Side-chain swaps in a nanobody directed at an ArsR-type domain

The target was an HTH arsR-type domain-containing protein from Actinomycetota. Its site was almost entirely helical and mixed charged, aliphatic and aromatic side chains. All structures and binding outcomes below were predicted from modeled interfaces, and none was measured.

Target sequence: MARPATVTDEPVALSDRELVARVFRTLGEARRLSIVEMLLERGEMSQSDLFRELGIPQSRASEHLQCLVWCGFLEVERRGKRLHYRIADPRTKTLLHLAYQFLRENQAAIGSCRTLDALPD

Starting nanobody, numbered sequentially along the chain: EVQLVESGGGLVQAGDSLRLSCTASGRDIGKSTVAWFRQAPGKEREFVSVIRQALDLTDYADSVRGRFSISADSAKNTVYLQMNSLKPEDTAVYYCAVARPFLGGSLTSESEYDHWGQGTQVTVSS

Predicted starting complex, target first:
Amino acid sequence: MARPATVTDEPVALSDRELVARVFRTLGEARRLSIVEMLLERGEMSQSDLFRELGIPQSRASEHLQCLVWCGFLEVERRGKRLHYRIADPRTKTLLHLAYQFLRENQAAIGSCRTLDALPD
Amino acid sequence: EVQLVESGGGLVQAGDSLRLSCTASGRDIGKSTVAWFRQAPGKEREFVSVIRQALDLTDYADSVRGRFSISADSAKNTVYLQMNSLKPEDTAVYYCAVARPFLGGSLTSESEYDHWGQGTQVTVSS
Repeated sequence: MARPATVTDEPVALSDRELVARVFRTLGEARRLSIVEMLLERGEMSQSDLFRELGIPQSRASEHLQCLVWCGFLEVERRGKRLHYRIADPRTKTLLHLAYQFLRENQAAIGSCRTLDALPD
Repeated sequence: EVQLVESGGGLVQAGDSLRLSCTASGRDIGKSTVAWFRQAPGKEREFVSVIRQALDLTDYADSVRGRFSISADSAKNTVYLQMNSLKPEDTAVYYCAVARPFLGGSLTSESEYDHWGQGTQVTVSS
């Protein structure tokens, strides 16, 4: 007798909770967070300026920028032969503002959280 | 490039208030992170306060929290430090500084700032 059919072989759609976790994880990576903060401070930056400031391989930096654009945090515009990035959604600033306010009151605890230390980023 | 000019320092009595201004020219700093540092005679320069204008966040050294207030007027390209209940220990040269793009370093560290003013003297007597 065959095992029960796998009629659910189709990928299961992510729940809203899982999607919200992805929102936080998108910003919860150090280089992507740095990119967002730089753009909040400077308004917009060329791709070459972002690569220079990040100091990581260009292919890695490009992947972070593509992720941020795809997820809706950044937008990109071609100006001549250069790409320029800027914040696409003003709620990005609000998310970071709240995160830093939370950090202000919880810095020592967050910095010493052994559960977070044991998890891969 | 950007030039920063501090003003508003002077000689005051303990308990008085002063308001320092840091005005930028050559670049709009209205979304920049700006900090105040101070250096008393014979001491290392120490962090006083910071405003992260891009995020509407402020922070203070413990020694001045509750007495000092940092603010900005982006239309005037100026950051202010309101100093209330001044003490002789607040005597120092006060410097404003603009941060390089934030990459996760401590904003209380001088190394995060790449443009500095010349400083303004604050002296608090008795």

Every swap was made in the binder, and each mutant was built on and compared with the current lead, initially the starting nanobody.

Phenylalanine in place of Leu55 and glutamate in place of Asp56, both in CDR2, brought a large predicted loss of binding. Leu55 had rested on target Leu96 and Tyr100, Asp56 had formed a salt bridge with target Lys93, and both backbones had hydrogen-bonded to target His97. The mutant could not be placed reliably, perhaps because larger side chains crowded this turn.

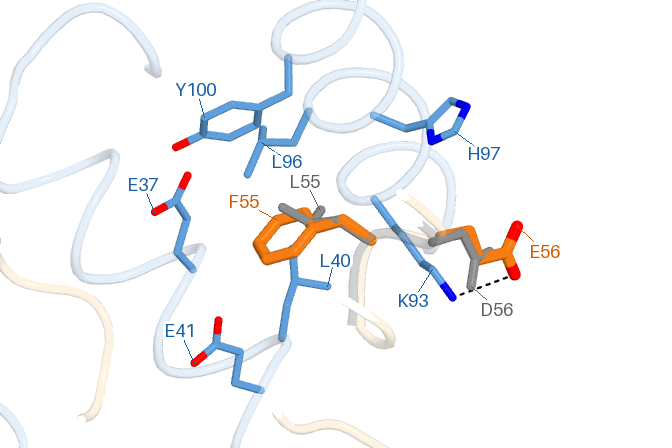
Phe55 and Glu56 (orange) replace the old side chains (gray) near target Lys93, Leu96, His97 and Tyr100 (blue). Throughout, dashed lines are the polar contacts of just the one model drawn; a bond that most other predictions lack is treated as absent in the text.

Isoleucine in place of Arg52 and aspartate in place of Gln53, with tyrosine in place of CDR3 Pro101, seemed to hurt modeled binding badly. Arg52 had paired with target Glu37 and leaned on Tyr100, Gln53 had only grazed target Lys93, and Pro101 had met target Met38 and Arg42. No dependable complex emerged, and the lost charge pair was one plausible cause.

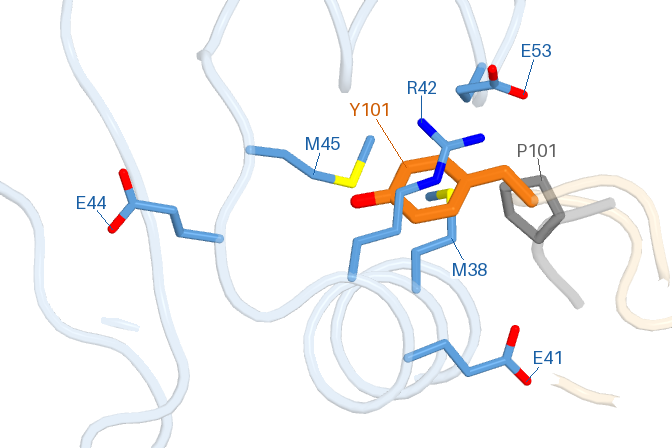
Tyrosine in place of Pro101, overlaid on the lead's pose, near target Met38 and Arg42.

With tyrosine in place of Arg52 and serine in place of CDR3 Phe102, the binder was predicted to grip less tightly. Both original residues had contacted target Glu37. The new arrangement was uncertain, but tyrosine lacked arginine's charge and serine lacked phenylalanine's bulk.

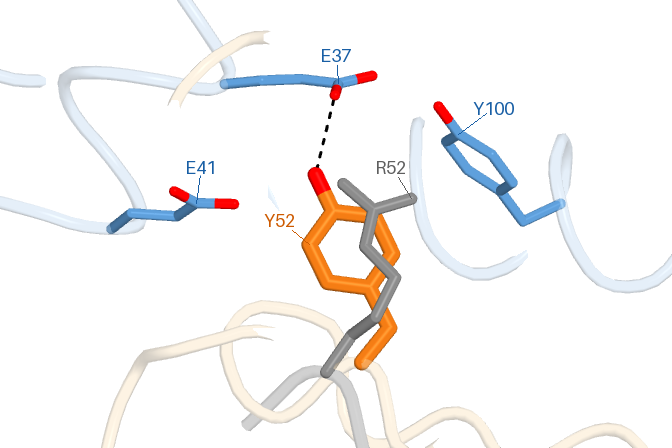
Tyrosine in place of Arg52, with target Glu37, Glu41 and Tyr100.

Glutamate in place of Leu57 and tryptophan in place of Pro101 gave a steep computed loss. Leu57 had covered target His97 and Tyr100, where a carboxylate would probably be costly to bury. Tryptophan may also have been too bulky beside target Met38, although the unresolved complex could not confirm this.

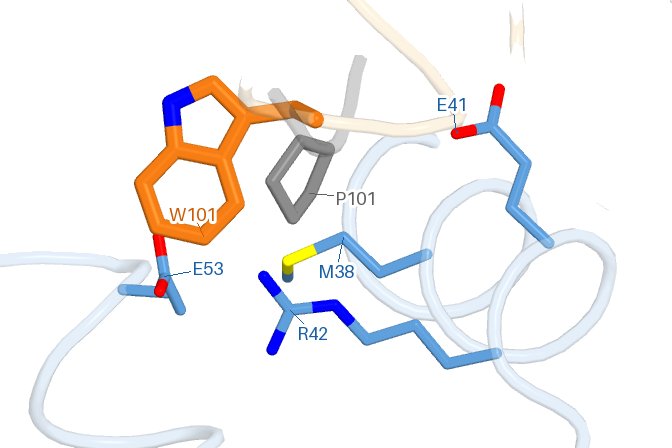
Tryptophan in place of Pro101, overlaid on the lead's pose, near target Met38 and Arg42.

Tryptophan in place of Arg52, phenylalanine in place of Leu55 and tyrosine in place of Phe102 appeared very harmful to predicted binding, leaving no trustworthy placement. The swaps removed the charge facing target Glu37 and set two large rings near Tyr100, possibly overfilling that space.

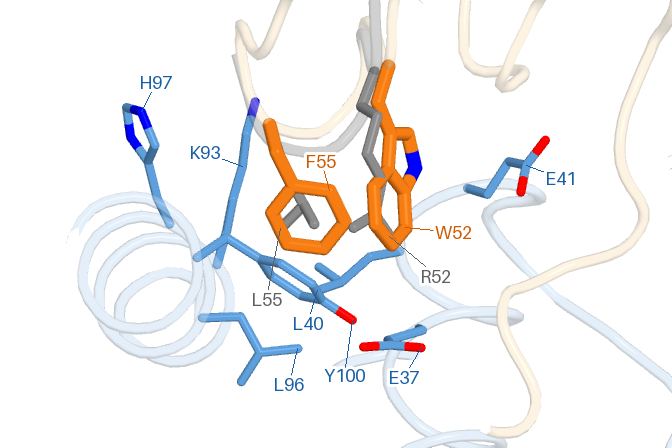
Trp52 and Phe55 in the binder, with target Glu37, Leu96 and Tyr100.

The form with histidine in place of Arg52 and asparagine in place of Leu55 was expected to hold far more weakly. Its position was unsettled. Histidine, short and mostly neutral, was probably a poor partner for target Glu37, while asparagine offered a polar amide to the nonpolar surface of target Leu96.

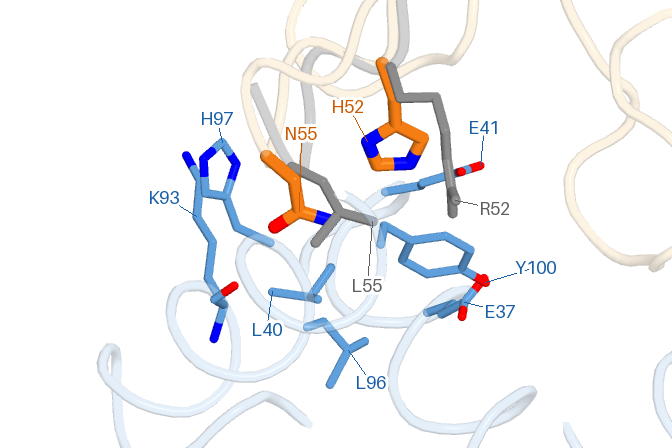
His52 and Asn55 in the binder, overlaid on the lead's pose, near target Glu37, Leu96 and Tyr100.

Threonine in place of Asp56 and glutamine in place of Phe102 produced a clear predicted loss. No new contacts could be assigned, but threonine could not form the salt bridge to target Lys93, and the ring against target Glu37 was gone.

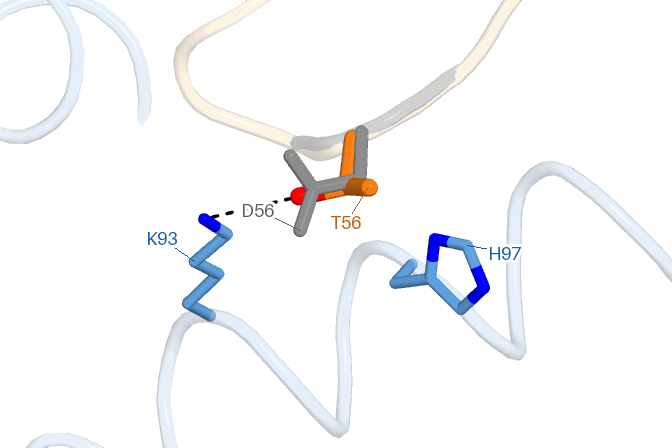
Threonine in place of Asp56, with target Lys93 and His97.

Leucine in place of Pro101 and proline in place of Ser106, both in CDR3, seemed to help modeled binding greatly. Leu101 kept proline's contacts with target Met38 and Arg42 and added Glu41, Met45 and Glu53, while the binder's Phe102 now lay against target Ser34 and Met38. Leucine's reach probably suited the two methionines and the hydrocarbon stems of the charged residues. Position 106 made no lasting contact before or after, though proline could have helped by stiffening the loop. This mutant became the current lead.

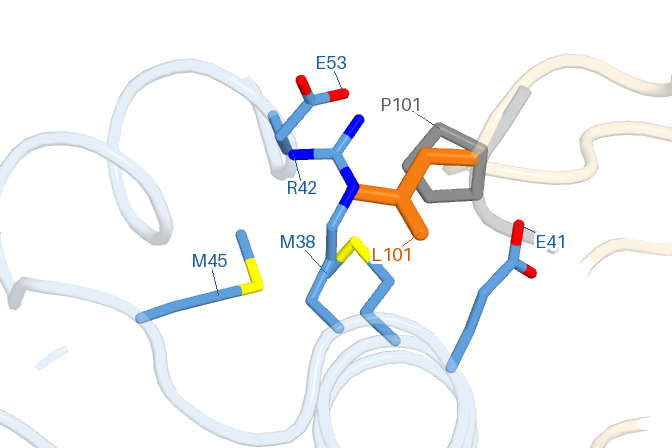
Leucine in place of Pro101, with target Met38, Glu41, Arg42, Met45 and Glu53.

With glutamine in place of both Leu101 and Phe102, the predicted grip was much weaker. Both residues had packed against target Met38, and two polar amides presumably covered it poorly. No credible complex was obtained.

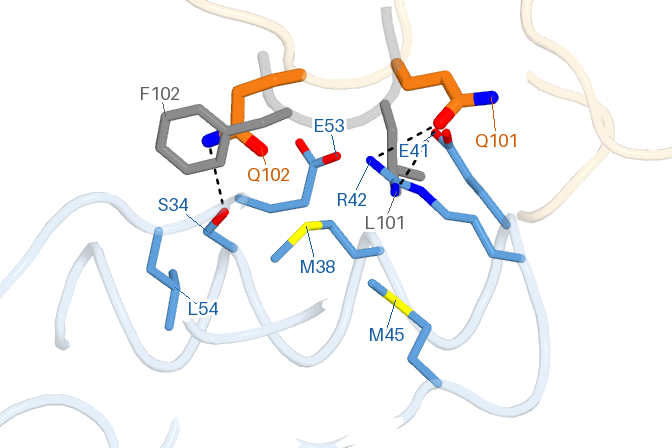
Gln101 and Gln102 in the binder, with target Ser34, Met38 and Met45.

Lysine in place of Arg52 and aspartate in place of Ala54 led to a large computed loss and an indeterminate placement. In the current lead, Arg52 both paired with target Glu37 and hydrogen-bonded to Tyr100, a double role that lysine might not manage. Ala54 had nestled against target Leu40 and Glu41, where aspartate risked repulsion.

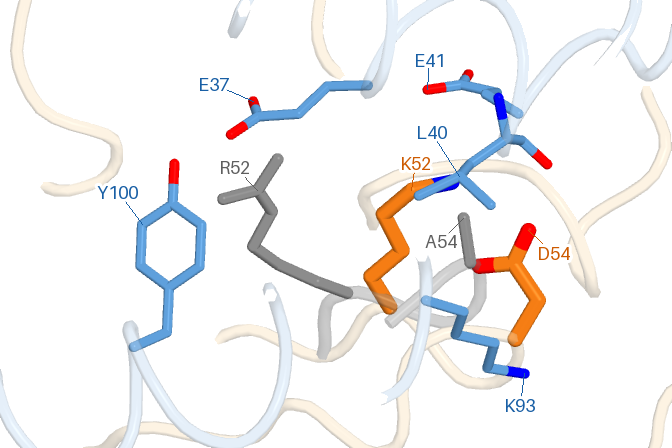
Lys52 and Asp54 in the binder, overlaid on the lead's pose, near target Glu37, Leu40, Glu41 and Tyr100.

Serine in place of Lys31 and aspartate in place of Ser32, in CDR1, seemed to damage predicted binding severely. Lys31 had lain against target Glu41, albeit near the like-charged Lys93, and Ser32 had just brushed Glu41. No firm model resulted, but making this loop more negative beside a glutamate was plausibly unfavorable.

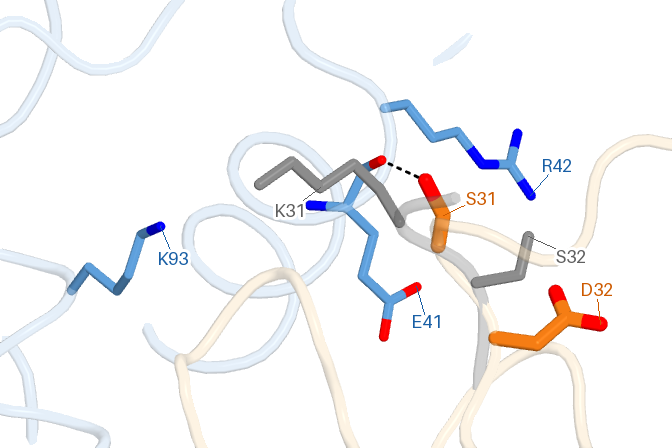
Ser31 and Asp32 in the binder, with target Glu41, Arg42 and Lys93.

The form with aspartate in place of Lys31, phenylalanine in place of CDR2 Asp59 and valine in place of Leu101 was predicted to grip far less tightly. It reversed the charge beside target Glu41, removed Asp59's salt bridge to target Arg104 and shortened the side chain that had reached target Met45. Without a reliable complex, these effects remained inseparable.

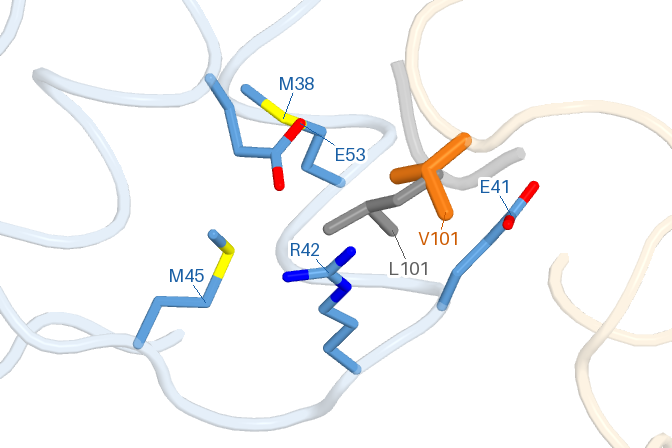
Valine in place of Leu101, with target Met38, Arg42 and Met45.

Aspartate in place of Ser32, serine in place of Asp59 and asparagine in place of Leu101 caused a heavy predicted loss. The binding mode was unclear. An acid beside target Glu41, the missing partner for Arg104 and a polar group facing the methionines could each have contributed.

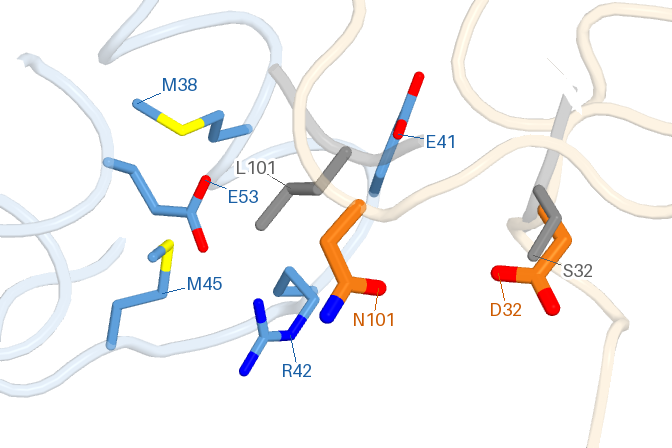
Asp32 and Asn101 in the binder, with target Met38, Glu41 and Met45.

Proline in place of Thr33, serine in place of Asp59 and glutamate in place of Phe102 appeared to impair modeled binding sharply, with no convincing placement. Thr33 had scarcely met target Glu41 in the current lead, but proline might have distorted CDR1. The Arg104 salt bridge was again forfeited, and an acid replaced the ring on target Ser34 and Met38.

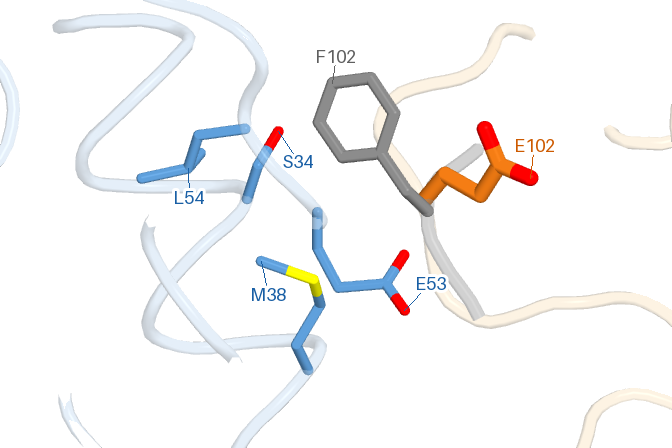
Glutamate in place of Phe102, overlaid on the lead's pose, near target Ser34, Met38 and Glu53.

With alanine in place of Ser32, lysine in place of Phe102 and aspartate in place of CDR3 Gly104, the binder was predicted to grip more tightly. Lys102 retained target Met38 and exchanged Ser34 for Leu54. Its long hydrocarbon stem probably supplied the packing, and its charge may have suited nearby target Glu53, although no salt bridge was seen. Position 32 still only skimmed target Glu41 and position 104 still lacked stable contact, so no single swap could be credited. All three were carried into the current lead.

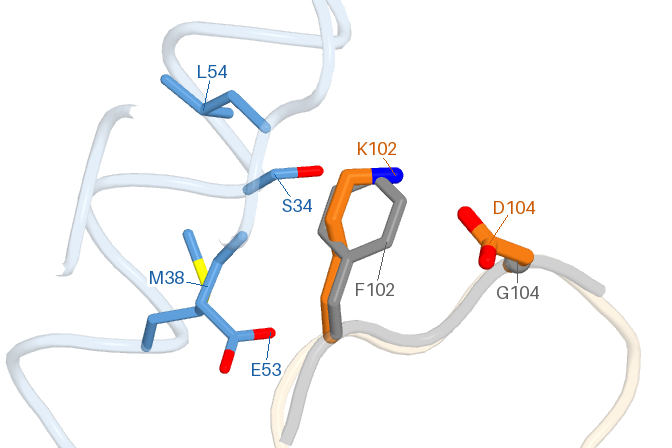
Lys102 and Asp104 in the binder, with target Ser34, Met38, Glu53 and Leu54.

Phenylalanine in place of Arg52 and proline in place of Leu101 gave a large expected loss and no well-defined complex. Phenylalanine could supply neither the salt bridge to target Glu37 nor the hydrogen bond to Tyr100, and proline had earlier covered less of the target than leucine.

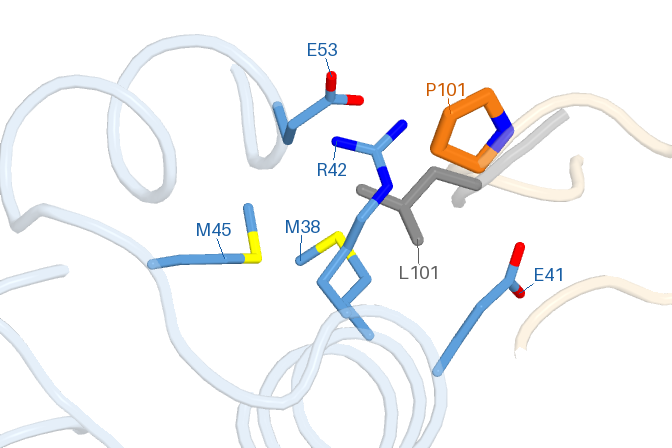
Proline in place of Leu101, overlaid on the lead's pose, near target Met38, Arg42 and Met45.

Aspartate in place of Thr33, glycine in place of Arg52 and valine in place of Ala54 seemed to hurt computed binding greatly. The placement was doubtful. Glycine removed arginine's side chain altogether, aspartate put an acid near target Glu41, and valine may have crowded target Leu40.

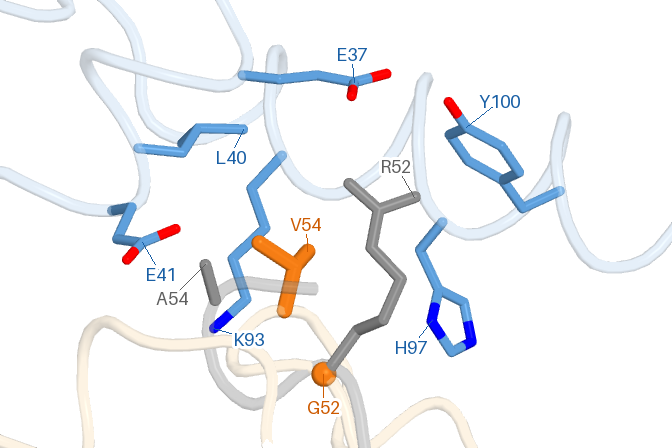
Gly52 and Val54 in the binder, overlaid on the lead's pose, near target Glu37, Leu40, Glu41 and Tyr100.

The best design therefore carried Ala32, Leu101, Lys102, Asp104 and Pro106. It had a confidently modeled interface and was predicted to bind far better than the starting nanobody.

Final sequence: EVQLVESGGGLVQAGDSLRLSCTASGRDIGKATVAWFRQAPGKEREFVSVIRQALDLTDYADSVRGRFSISADSAKNTVYLQMNSLKPEDTAVYYCAVARLKLDGPLTSESEYDHWGQGTQVTVSS

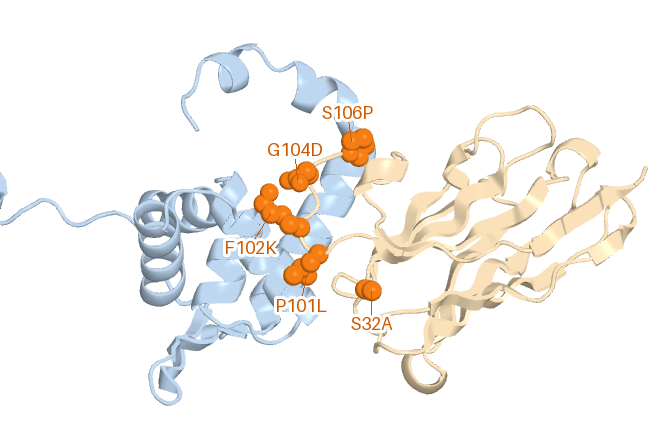
The final complex, with the target pale blue, the binder pale orange and the side chains that differ from the start as orange spheres.

Because swaps always came in groups, preferences at individual positions remained inferences. The predictions favored an intact CDR2: arginine at 52 for target Glu37 and Tyr100, a small residue at 54 against Leu40, leucines at 55 and 57 on the Leu96, His97 and Tyr100 surface, and aspartate at 56 for Lys93. They also favored keeping the binder's Lys31 and Asp59, although the final contact with target Arg104 came from the backbone of Thr58.

In CDR3, the predictions favored leucine at 101 across target Met38 and Met45, and a side chain with substantial nonpolar surface at 102, with lysine reaching target Leu54 in the best design. They argued against replacing Arg52, placing acids beside target Glu41, and putting aromatic, shorter or polar residues at binder position 101.